A tyrosine surrounded by charged side chains marks this site, a mostly helical surface on a KTSC domain-containing protein from a Betaproteobacteria bacterium. The binder is a nanobody, numbered sequentially along its chain.

Target sequence: MQQKRFSSGAIRTASYKAAEQELELTFNHGGMKLYRSVPAAVWERFCAAPNPASYWEDRIAEEYPERQLAAASKSGARAKLDSLFGAPEDANHKA

Starting binder: EVQLVESGGGLVQPGGSLRLSCAASGFTFSSYSHAWFRQAPGKEREFVAESTRRGTLVYGASVVGRFTMSRDDSKNTVYLQMNSLRAEDTAVYYCAAYLGSGGGDNYDYWGQGTLVTVSS

Predicted starting complex, target first:
């Protein structure tokens, strides 16, 4: 697995698993994206690009399958769902 | 029919400059990423430069700082300005275009190449 940390721009870090051809991006605004079927040559150009966020937008984001990942704040979403559905409605609703 | 036609190759002295052109036809030029590759005799093809469809530039480590790629969408042409040429830059230079709709790194169209010889 190869990793790169970016000092500026929208992307904070990138991790690439060559055997799986998977590229994981973390963003400074939060959130993560995982791309499949990313060739090693594309990873190498992404790392060499003077503007990696622009390269990602142009050559990766629309060209390779993205796996949907929850934002880093999973516990907030789950807690909200539990509060909406976890409270029993003991009040009778008769038709 | 898609065509990519390179021009501008030739013989140049070490330290000299050349500008290559690649005229494109038969496809929507602005929708493609464009790249330059080169191949020296007996060697594998080497990535030189890429301009994405929105103009993001990437260079190979062996040419960064010496070569500049540009594109002119109104003329359907990409350029490679080669400065500070060295004997190691001697190769056939190829223009390529890539749409990106398959998840691979195979360029869809290739030109026939233009020879650059840097003579010491």
């Amino acid at each position: 697995m190869q990793q790169k940390r970016f000092s500026s721009g929208a992307i904070r870090t990138a991790s690439y698993k060559a055997a799986e051809q998977e590229l994981e991006l973390t963003f400074n605004h939060g959130g993560m994206k995982l791309y499949r079927s990313v060739p090693a040559a594309v990873w190498e150009r992404f790392c060499a690009a003077p503007n990696p966020a622009s390269y990602w937008e142009d050559r990766i984001a629309e060209e390779y399958p993205e796996r949907q990942l929850a934002a880093a704040s999973k516990s907030g979403a789950r807690a909200k769902l539990d509060s909406l559905f976890g409270a029993p409605e003991d009040a009778n609703h008769k038709a | 029919e898609v065509q990519l036609v390179e021009s501008g190759g030739g013989l140049v002295q070490p330290g000299g400059s050349l500008r290559l052109s690649c005229a494109a036809s038969g496809f929507t030029f602005s929708s493609y990423s464009h790249a330059w590759f080169r191949q020296a005799p007996g060697k594998e093809r080497e990535f030189v430069a890429e301009s994405t469809r929105r103009g993001t530039l990437v260079y190979g480590a062996s040419v960064v700082g010496r070569f500049t790629m540009s594109r002119d969408d109104s003329k359907n042409t990409v350029y490679l300005q080669m400065n500070s040429l060295r004997a190691e830059d001697t190769a056939v230079y190829y223009c390529a275009a890539y749409l990106g709709s398959g998840g691979g790194d195979n360029y869809d169209y290739w030109g026939q190449g233009t020879l650059v010889t840097v003579s010491s």

All structures and effects on binding described here are computational predictions, not measurements.

At the start, the binder's CDR2 covers that tyrosine, target Y55, and nearby D58, while CDR3 reaches target R45, R59 and E63. Binder framework residue F47 also rests against R45. Each variant adds substitutions to the incumbent, the best design so far.

## Variant 1: R54E+G104Y

Binder R54 forms a salt bridge with target D58, and the backbone of G104 hydrogen-bonds to target Y64. With R54E+G104Y present, the predicted hold on the target loosens sharply. No reliable bound arrangement emerges. Glutamate may repel D58, or the tyrosine may be too large for a glycine's place.

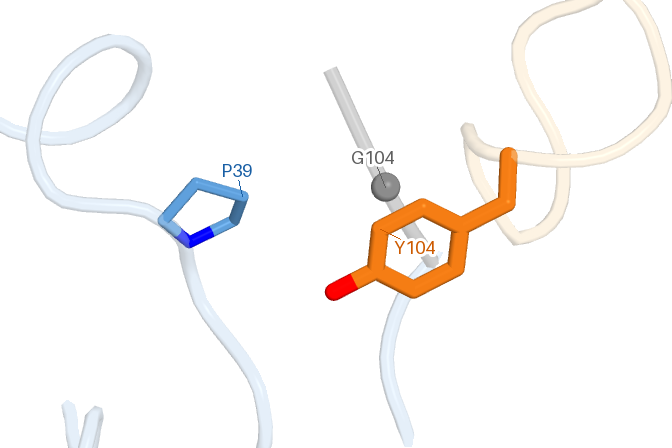
G104Y near target P39, overlaid on the earlier pose, with the old side chain gray, the new one orange and target residues blue. In every panel, a dashed line is a polar contact in that particular model; the description keeps to bonds found in a majority of the models.

## Variant 2: T52N+Y98G

Binder T52 lies against target Y55, D58 and R59, hydrogen-bonding to D58; Y98 contacts target R59 and hydrogen-bonds to E63. After T52N+Y98G, the binder is predicted to hold far more loosely than the incumbent. Its placement is uncertain. Asparagine may fit threonine's niche poorly, while glycine leaves a gap.

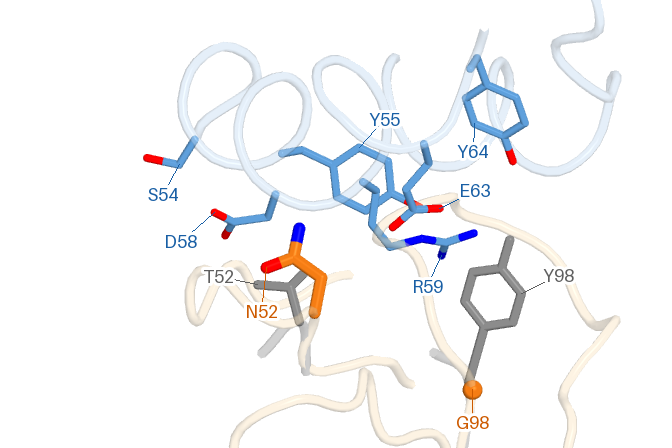
T52N+Y98G overlaid on the earlier pose, near target Y55, D58, R59 and E63.

## Variant 3: T56H+Y98L+G104N+N106G

Binder T56 touches target S54 and Y55 and hydrogen-bonds to D58. Y98 and G104 bond to target E63 and Y64 respectively, and N106 has no consistent partner. Carrying T56H+Y98L+G104N+N106G, the binder is greatly improved in predicted binding and becomes the incumbent.

H56 hydrogen-bonds to both target S54 and D58, and the G106 backbone bonds to target R59, while L98 and N104 make only glancing contact. Binder D105 gives up its salt bridges to R45 and R59 but gains a backbone bond to R45. That arginine loses its bond to binder Y107 and pairs with binder E50. The rearranged polar network may explain the gain, though no substitution can be credited alone.

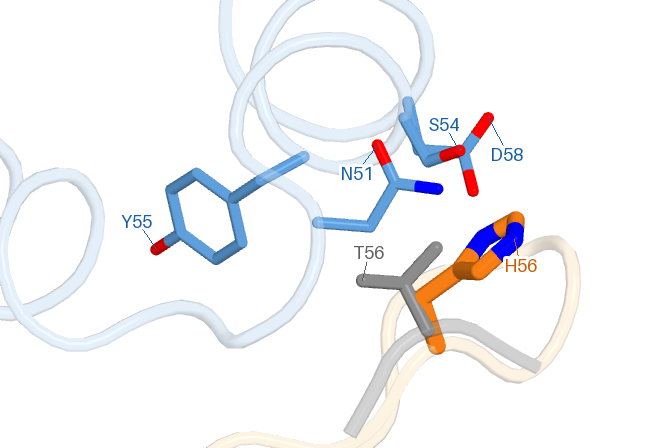
T56H beside target S54, Y55 and D58.

## Variant 4: V58L+G103S

Binder V58 nestles among target R45, A48, A49 and Y55, while G103 grazes target P39. Predicted binding with V58L+G103S worsens greatly, and no dependable pose remains. Leucine may overfill a space suited to valine, or serine may restrict the CDR3 loop.

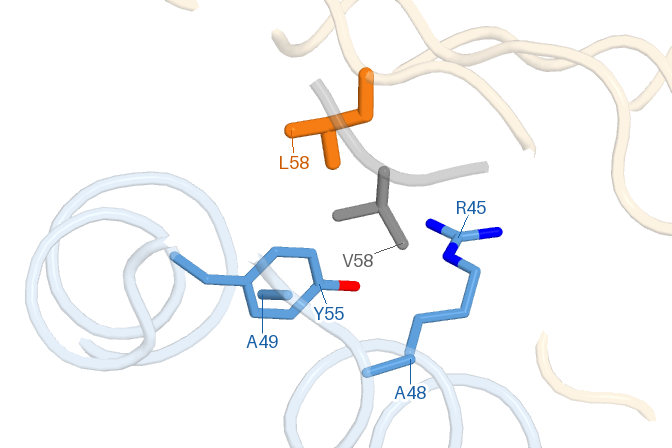
V58L among target R45, A48, A49 and Y55.

## Variant 5: L98G+D105N

Binder L98 brushes target R59 and E63, and D105 bonds to target R45 through its backbone. All told, the L98G+D105N variant is expected to bind more weakly. N105 keeps that bond, G98 has no lasting contact, and binder S33 now leans on R59. Position 98 may need a side chain to support the loop, but asparagine's share of the loss is unknown.

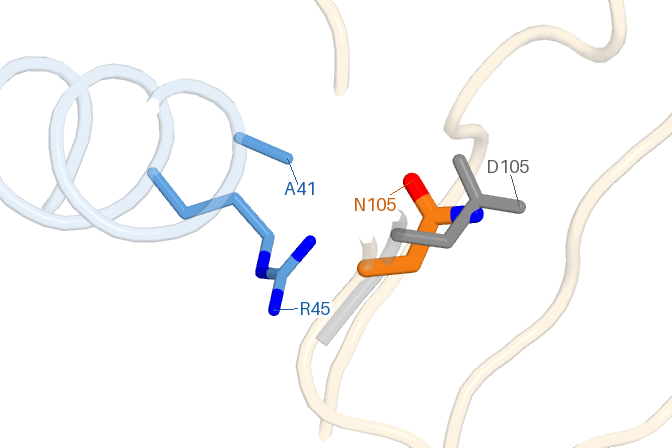
D105N near target A41 and R45.

## Variant 6: E50L+T52N

Binder E50 bridges target R45 and R59 and hydrogen-bonds to Y55; T52 contacts target Y55 and D58. For the E50L+T52N variant, computed binding strength shrinks drastically. The complex is left unresolved. Leucine cannot balance the arginines' charge, a plausible cause, although T52N also appeared in an earlier large loss.

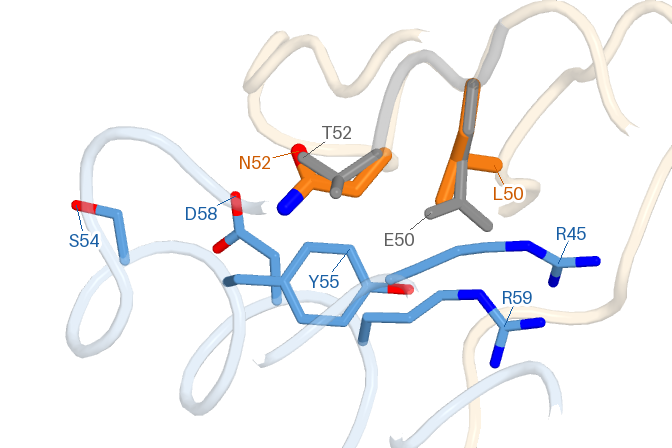
E50L+T52N overlaid on the earlier pose, near target R45, Y55, D58 and R59.

## Variant 7: E50Q+G106L

Binder E50 pairs with target R45 and R59, and the G106 backbone also bonds to R59. With E50Q+G106L present, the modelled hold loosens severely, leaving no convincing pose. Glutamine keeps glutamate's shape without its charge, which suggests the charge matters, but leucine could equally disrupt the backbone at 106.

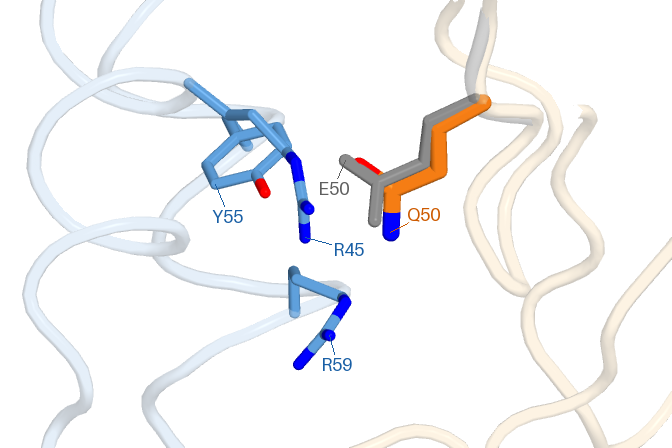
E50Q overlaid on the earlier pose, near target R45, Y55 and R59.

## Variant 8: S33D+G103Y+D105W+Y107W

Binder S33, G103 and Y107 only skim the target, near R59, P39 and R45 respectively, while D105 makes its backbone bond to R45. After S33D+G103Y+D105W+Y107W, the binder is expected to hold much more loosely than the incumbent. No clear docking survives. The larger rings may crowd CDR3, and D33 could repel target E63.

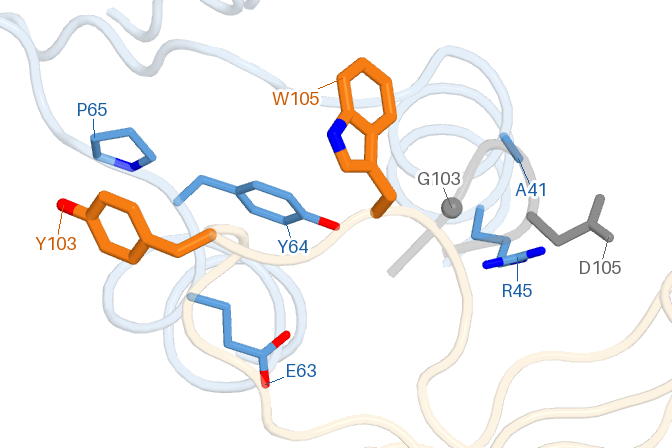
D105W+G103Y overlaid on the earlier pose, near target A41, R45, E63 and Y64.

## Variant 9: R53K+S101V

Binder R53 forms a salt bridge with target E62 and hydrogen-bonds to the backbone of target D58; S101 has no regular contact. Carrying R53K+S101V, the binder is improved in predicted binding and takes over as incumbent.

K53 keeps the E62 salt bridge and lies against D58, while binder E50 and T52 settle onto target R59. V101 still has no stable partner. Lysine may let CDR2 seat more closely, or valine may stiffen CDR3.

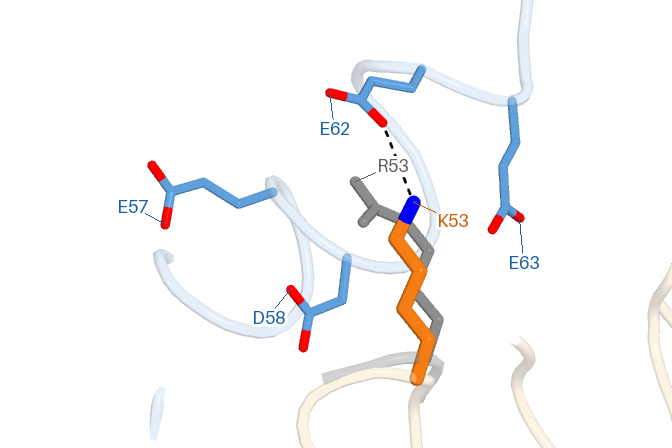
R53K near target D58, E62 and E63.

## Variant 10: H56R+D105W

Binder H56 rests on target S54, and the D105 backbone bonds to target R45. Modelled binding with H56R+D105W worsens greatly, without a trustworthy pose. Although arginine could in principle pair with target D58, both replacements are large and may not fit.

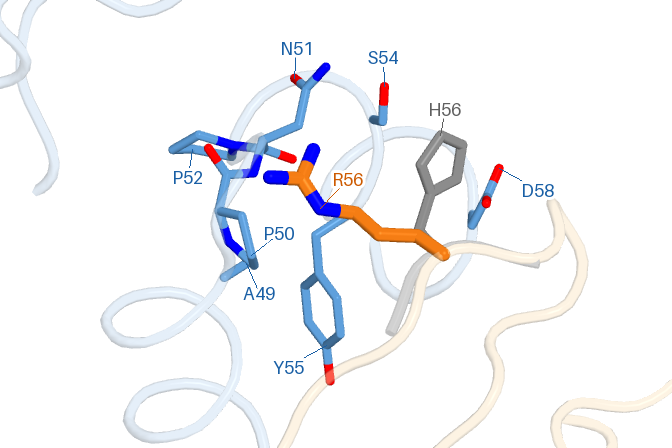
H56R overlaid on the earlier pose, near target S54, Y55 and D58.

## Variant 11: S33A+E50P+R54Y+Y107F

Binder E50 pairs with target R45 and R59, and R54 with target D58; S33 and Y107 lightly touch R59. All told, the S33A+E50P+R54Y+Y107F variant is predicted to bind far more weakly. Its position on the target is unsettled. Losing both charges is the likeliest cause, and proline may also distort the strand.

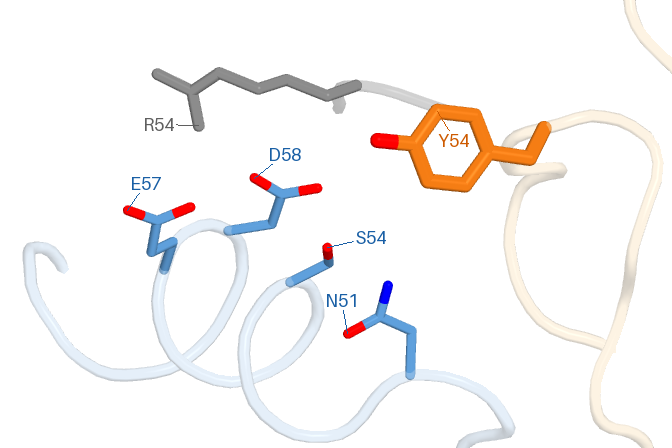
R54Y overlaid on the earlier pose, near target S54, E57 and D58.

## Variant 12: S33L+E50P+T52I+K53A

Binder E50 and T52 engage target Y55 and R59, K53 pairs with target E62, and S33 sits at the margin. For the S33L+E50P+T52I+K53A variant, predicted binding strength shrinks steeply. No credible complex forms, probably because nonpolar replacements strip CDR2 of salt bridges and the hydroxyl that bonds to target D58.

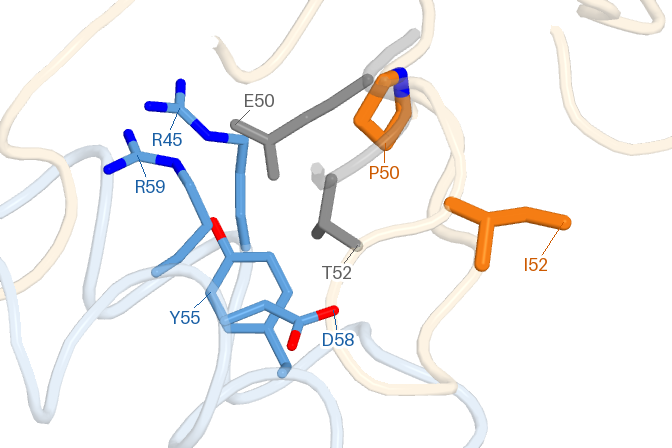
E50P+T52I overlaid on the earlier pose, near target R45, Y55, D58 and R59.

## Variant 13: H56S+V58I+L98S+G106Y

Binder H56 touches target S54, V58 sits by target A48, A49 and Y55, and L98 and G106 meet target R59. With H56S+V58I+L98S+G106Y present, the expected hold loosens dramatically. The pose is indeterminate. The serines may leave gaps while isoleucine and tyrosine add unwelcome bulk, but these effects cannot be separated.

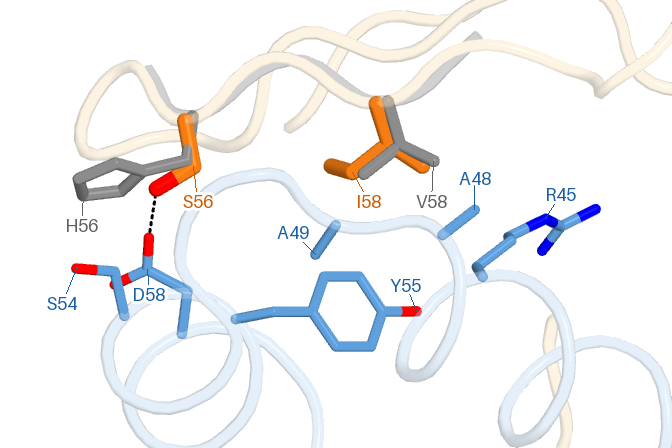
V58I+H56S near target R45, A48, A49, S54 and Y55.

## Variant 14: T52D+R54Y

Binder T52 and R54 both engage target D58, by hydrogen bond and salt bridge respectively. After T52D+R54Y, the binder is predicted to hold far more loosely than the incumbent, with no firm placement. D58 would lose a positive partner and gain a negative neighbour, which is probably repulsive.

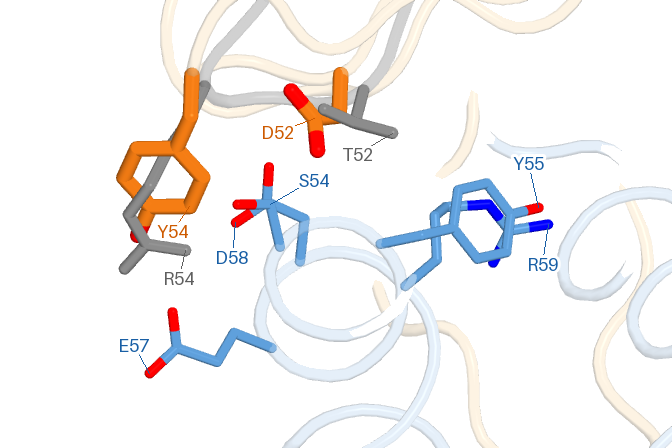
R54Y+T52D overlaid on the earlier pose, near target Y55, D58 and R59.

## Variant 15: G103L+D105N

Binder G103 skims target P39, and D105 offers its backbone to target R45. Carrying G103L+D105N, the binder is impaired in predicted binding. Both contacts persist, so they do not explain the decline. D105N has now accompanied both moderate losses, though never by itself.

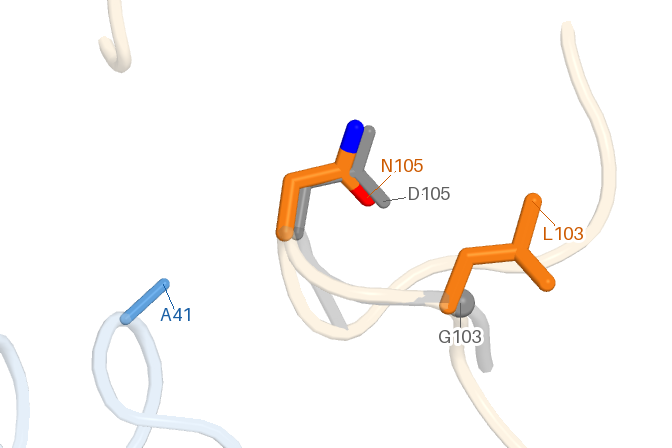
D105N+G103L near target A41.

## Variant 16: T52E+R54A

Binder T52 fits against target Y55, D58 and R59, and R54 pairs with D58. Computed binding with T52E+R54A worsens greatly, and no reliable pose is found. Again an acid arrives beside D58 as its positive partner leaves, and glutamate may also be too long here.

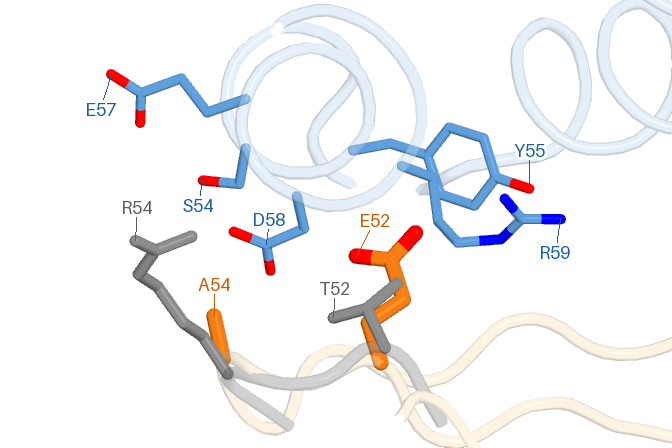
T52E+R54A overlaid on the earlier pose, near target Y55, D58 and R59.

## Variant 17: S33G+R54V+L57Y+Y107K

Binder R54 pairs with target D58, L57 grazes target P50, and S33 and Y107 brush target R59. All told, the S33G+R54V+L57Y+Y107K variant is expected to bind much more weakly. Its docking is unclear. Valine cannot form the salt bridge, and K107 may be repelled by the target's arginines.

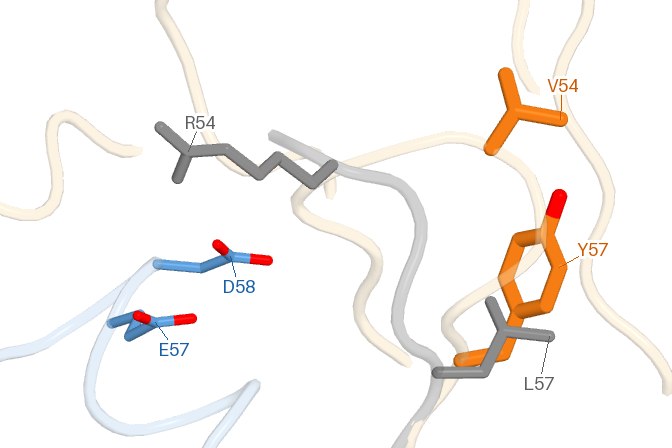
R54V+L57Y overlaid on the earlier pose, near target E57 and D58.

## Variant 18: S33F+K53R

Binder S33 sits just within reach of target R59 and E63, and K53 pairs with target E62. For the S33F+K53R variant, modelled binding strength shrinks sharply, with no well-defined complex. Earlier incumbents accommodated arginine at 53, so crowding by phenylalanine is the stronger suspect.

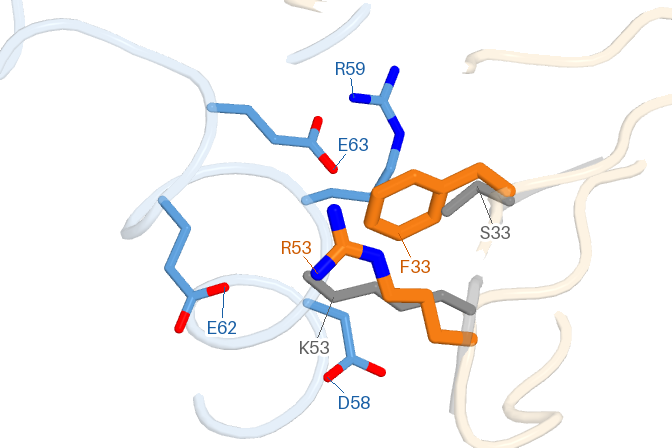
K53R+S33F overlaid on the earlier pose, near target D58, R59, E62 and E63.

## Variant 19: L98T+D105V

Binder L98 lies against target R59, and the D105 backbone bonds to target R45. With L98T+D105V present, the predicted hold tightens, making this the incumbent.

V105 preserves the backbone bond, so an acid is not required there. T98 only brushes R59, and binder E50 loses its close packing with R59 while keeping the salt bridge. Binder V101 now rests on target E63 and makes backbone hydrogen bonds to R59 and E63. The compact, branched replacements may let CDR3 settle closer.

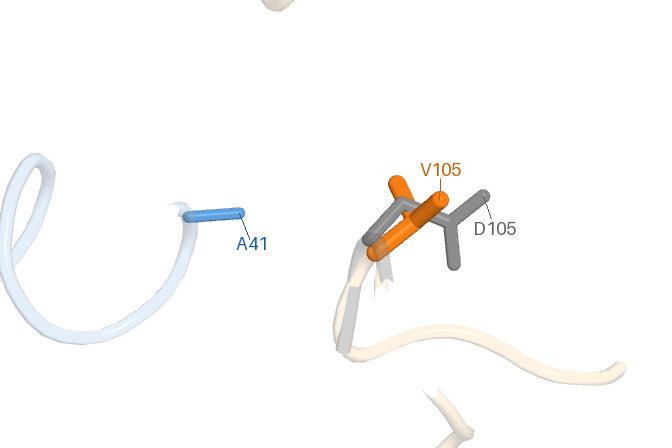
D105V near target A41.

## What the target wants

The best design overall is variant 19, which carries R53K+T56H+Y98T+S101V+G104N+D105V+N106G relative to the start. It is predicted to bind far better than the starting binder, with a confidently modelled interface.

Final binder: EVQLVESGGGLVQPGGSLRLSCAASGFTFSSYSHAWFRQAPGKEREFVAESTKRGHLVYGASVVGRFTMSRDDSKNTVYLQMNSLRAEDTAVYYCAATLGVGGNVGYDYWGQGTLVTVSS

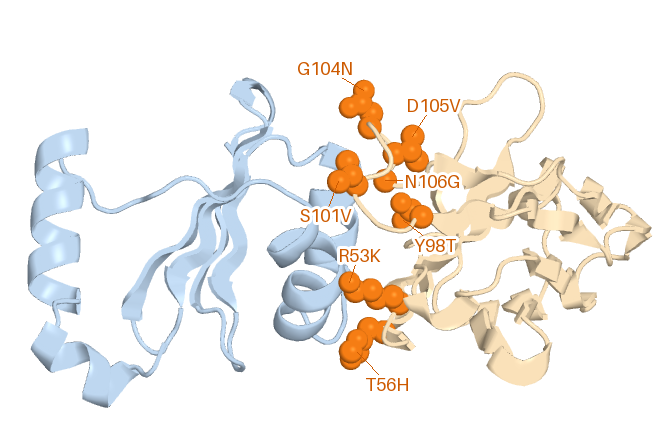
The final complex, with the target pale blue, the binder pale orange and side chains that differ from the start shown as orange spheres.

The predictions favor a CDR2 that matches the target's charges and shape. Binder position 50 appears to want glutamate, to pair with target R45 and R59 and bond to Y55. Threonine at 52 and arginine at 54 engage target D58, lysine at 53 meets target E62, and histidine at 56 bonds to target S54 and D58. A small hydrophobic valine at 58 suits the patch by target A48, A49 and Y55, with binder F47 resting on R45 nearby.

In CDR3, the predictions favor compact residues and backbone hydrogen bonds: binder V101 to target R59, E63 and Y64, V105 to target R45, and G106 to target R59. Binder position 98 accepts leucine or threonine, while variants with glycine or serine there fare worse.

The models argue against removing the charges at binder 50 and 54, placing acids beside target D58, enlarging binder 58, or adding bulk at 33, 103, 105 or 106. Every variant altering binder 33, 50, 52, 54 or 58 suffers a large predicted loss. Because no substitution is tested alone, these preferences remain inferences from combinations.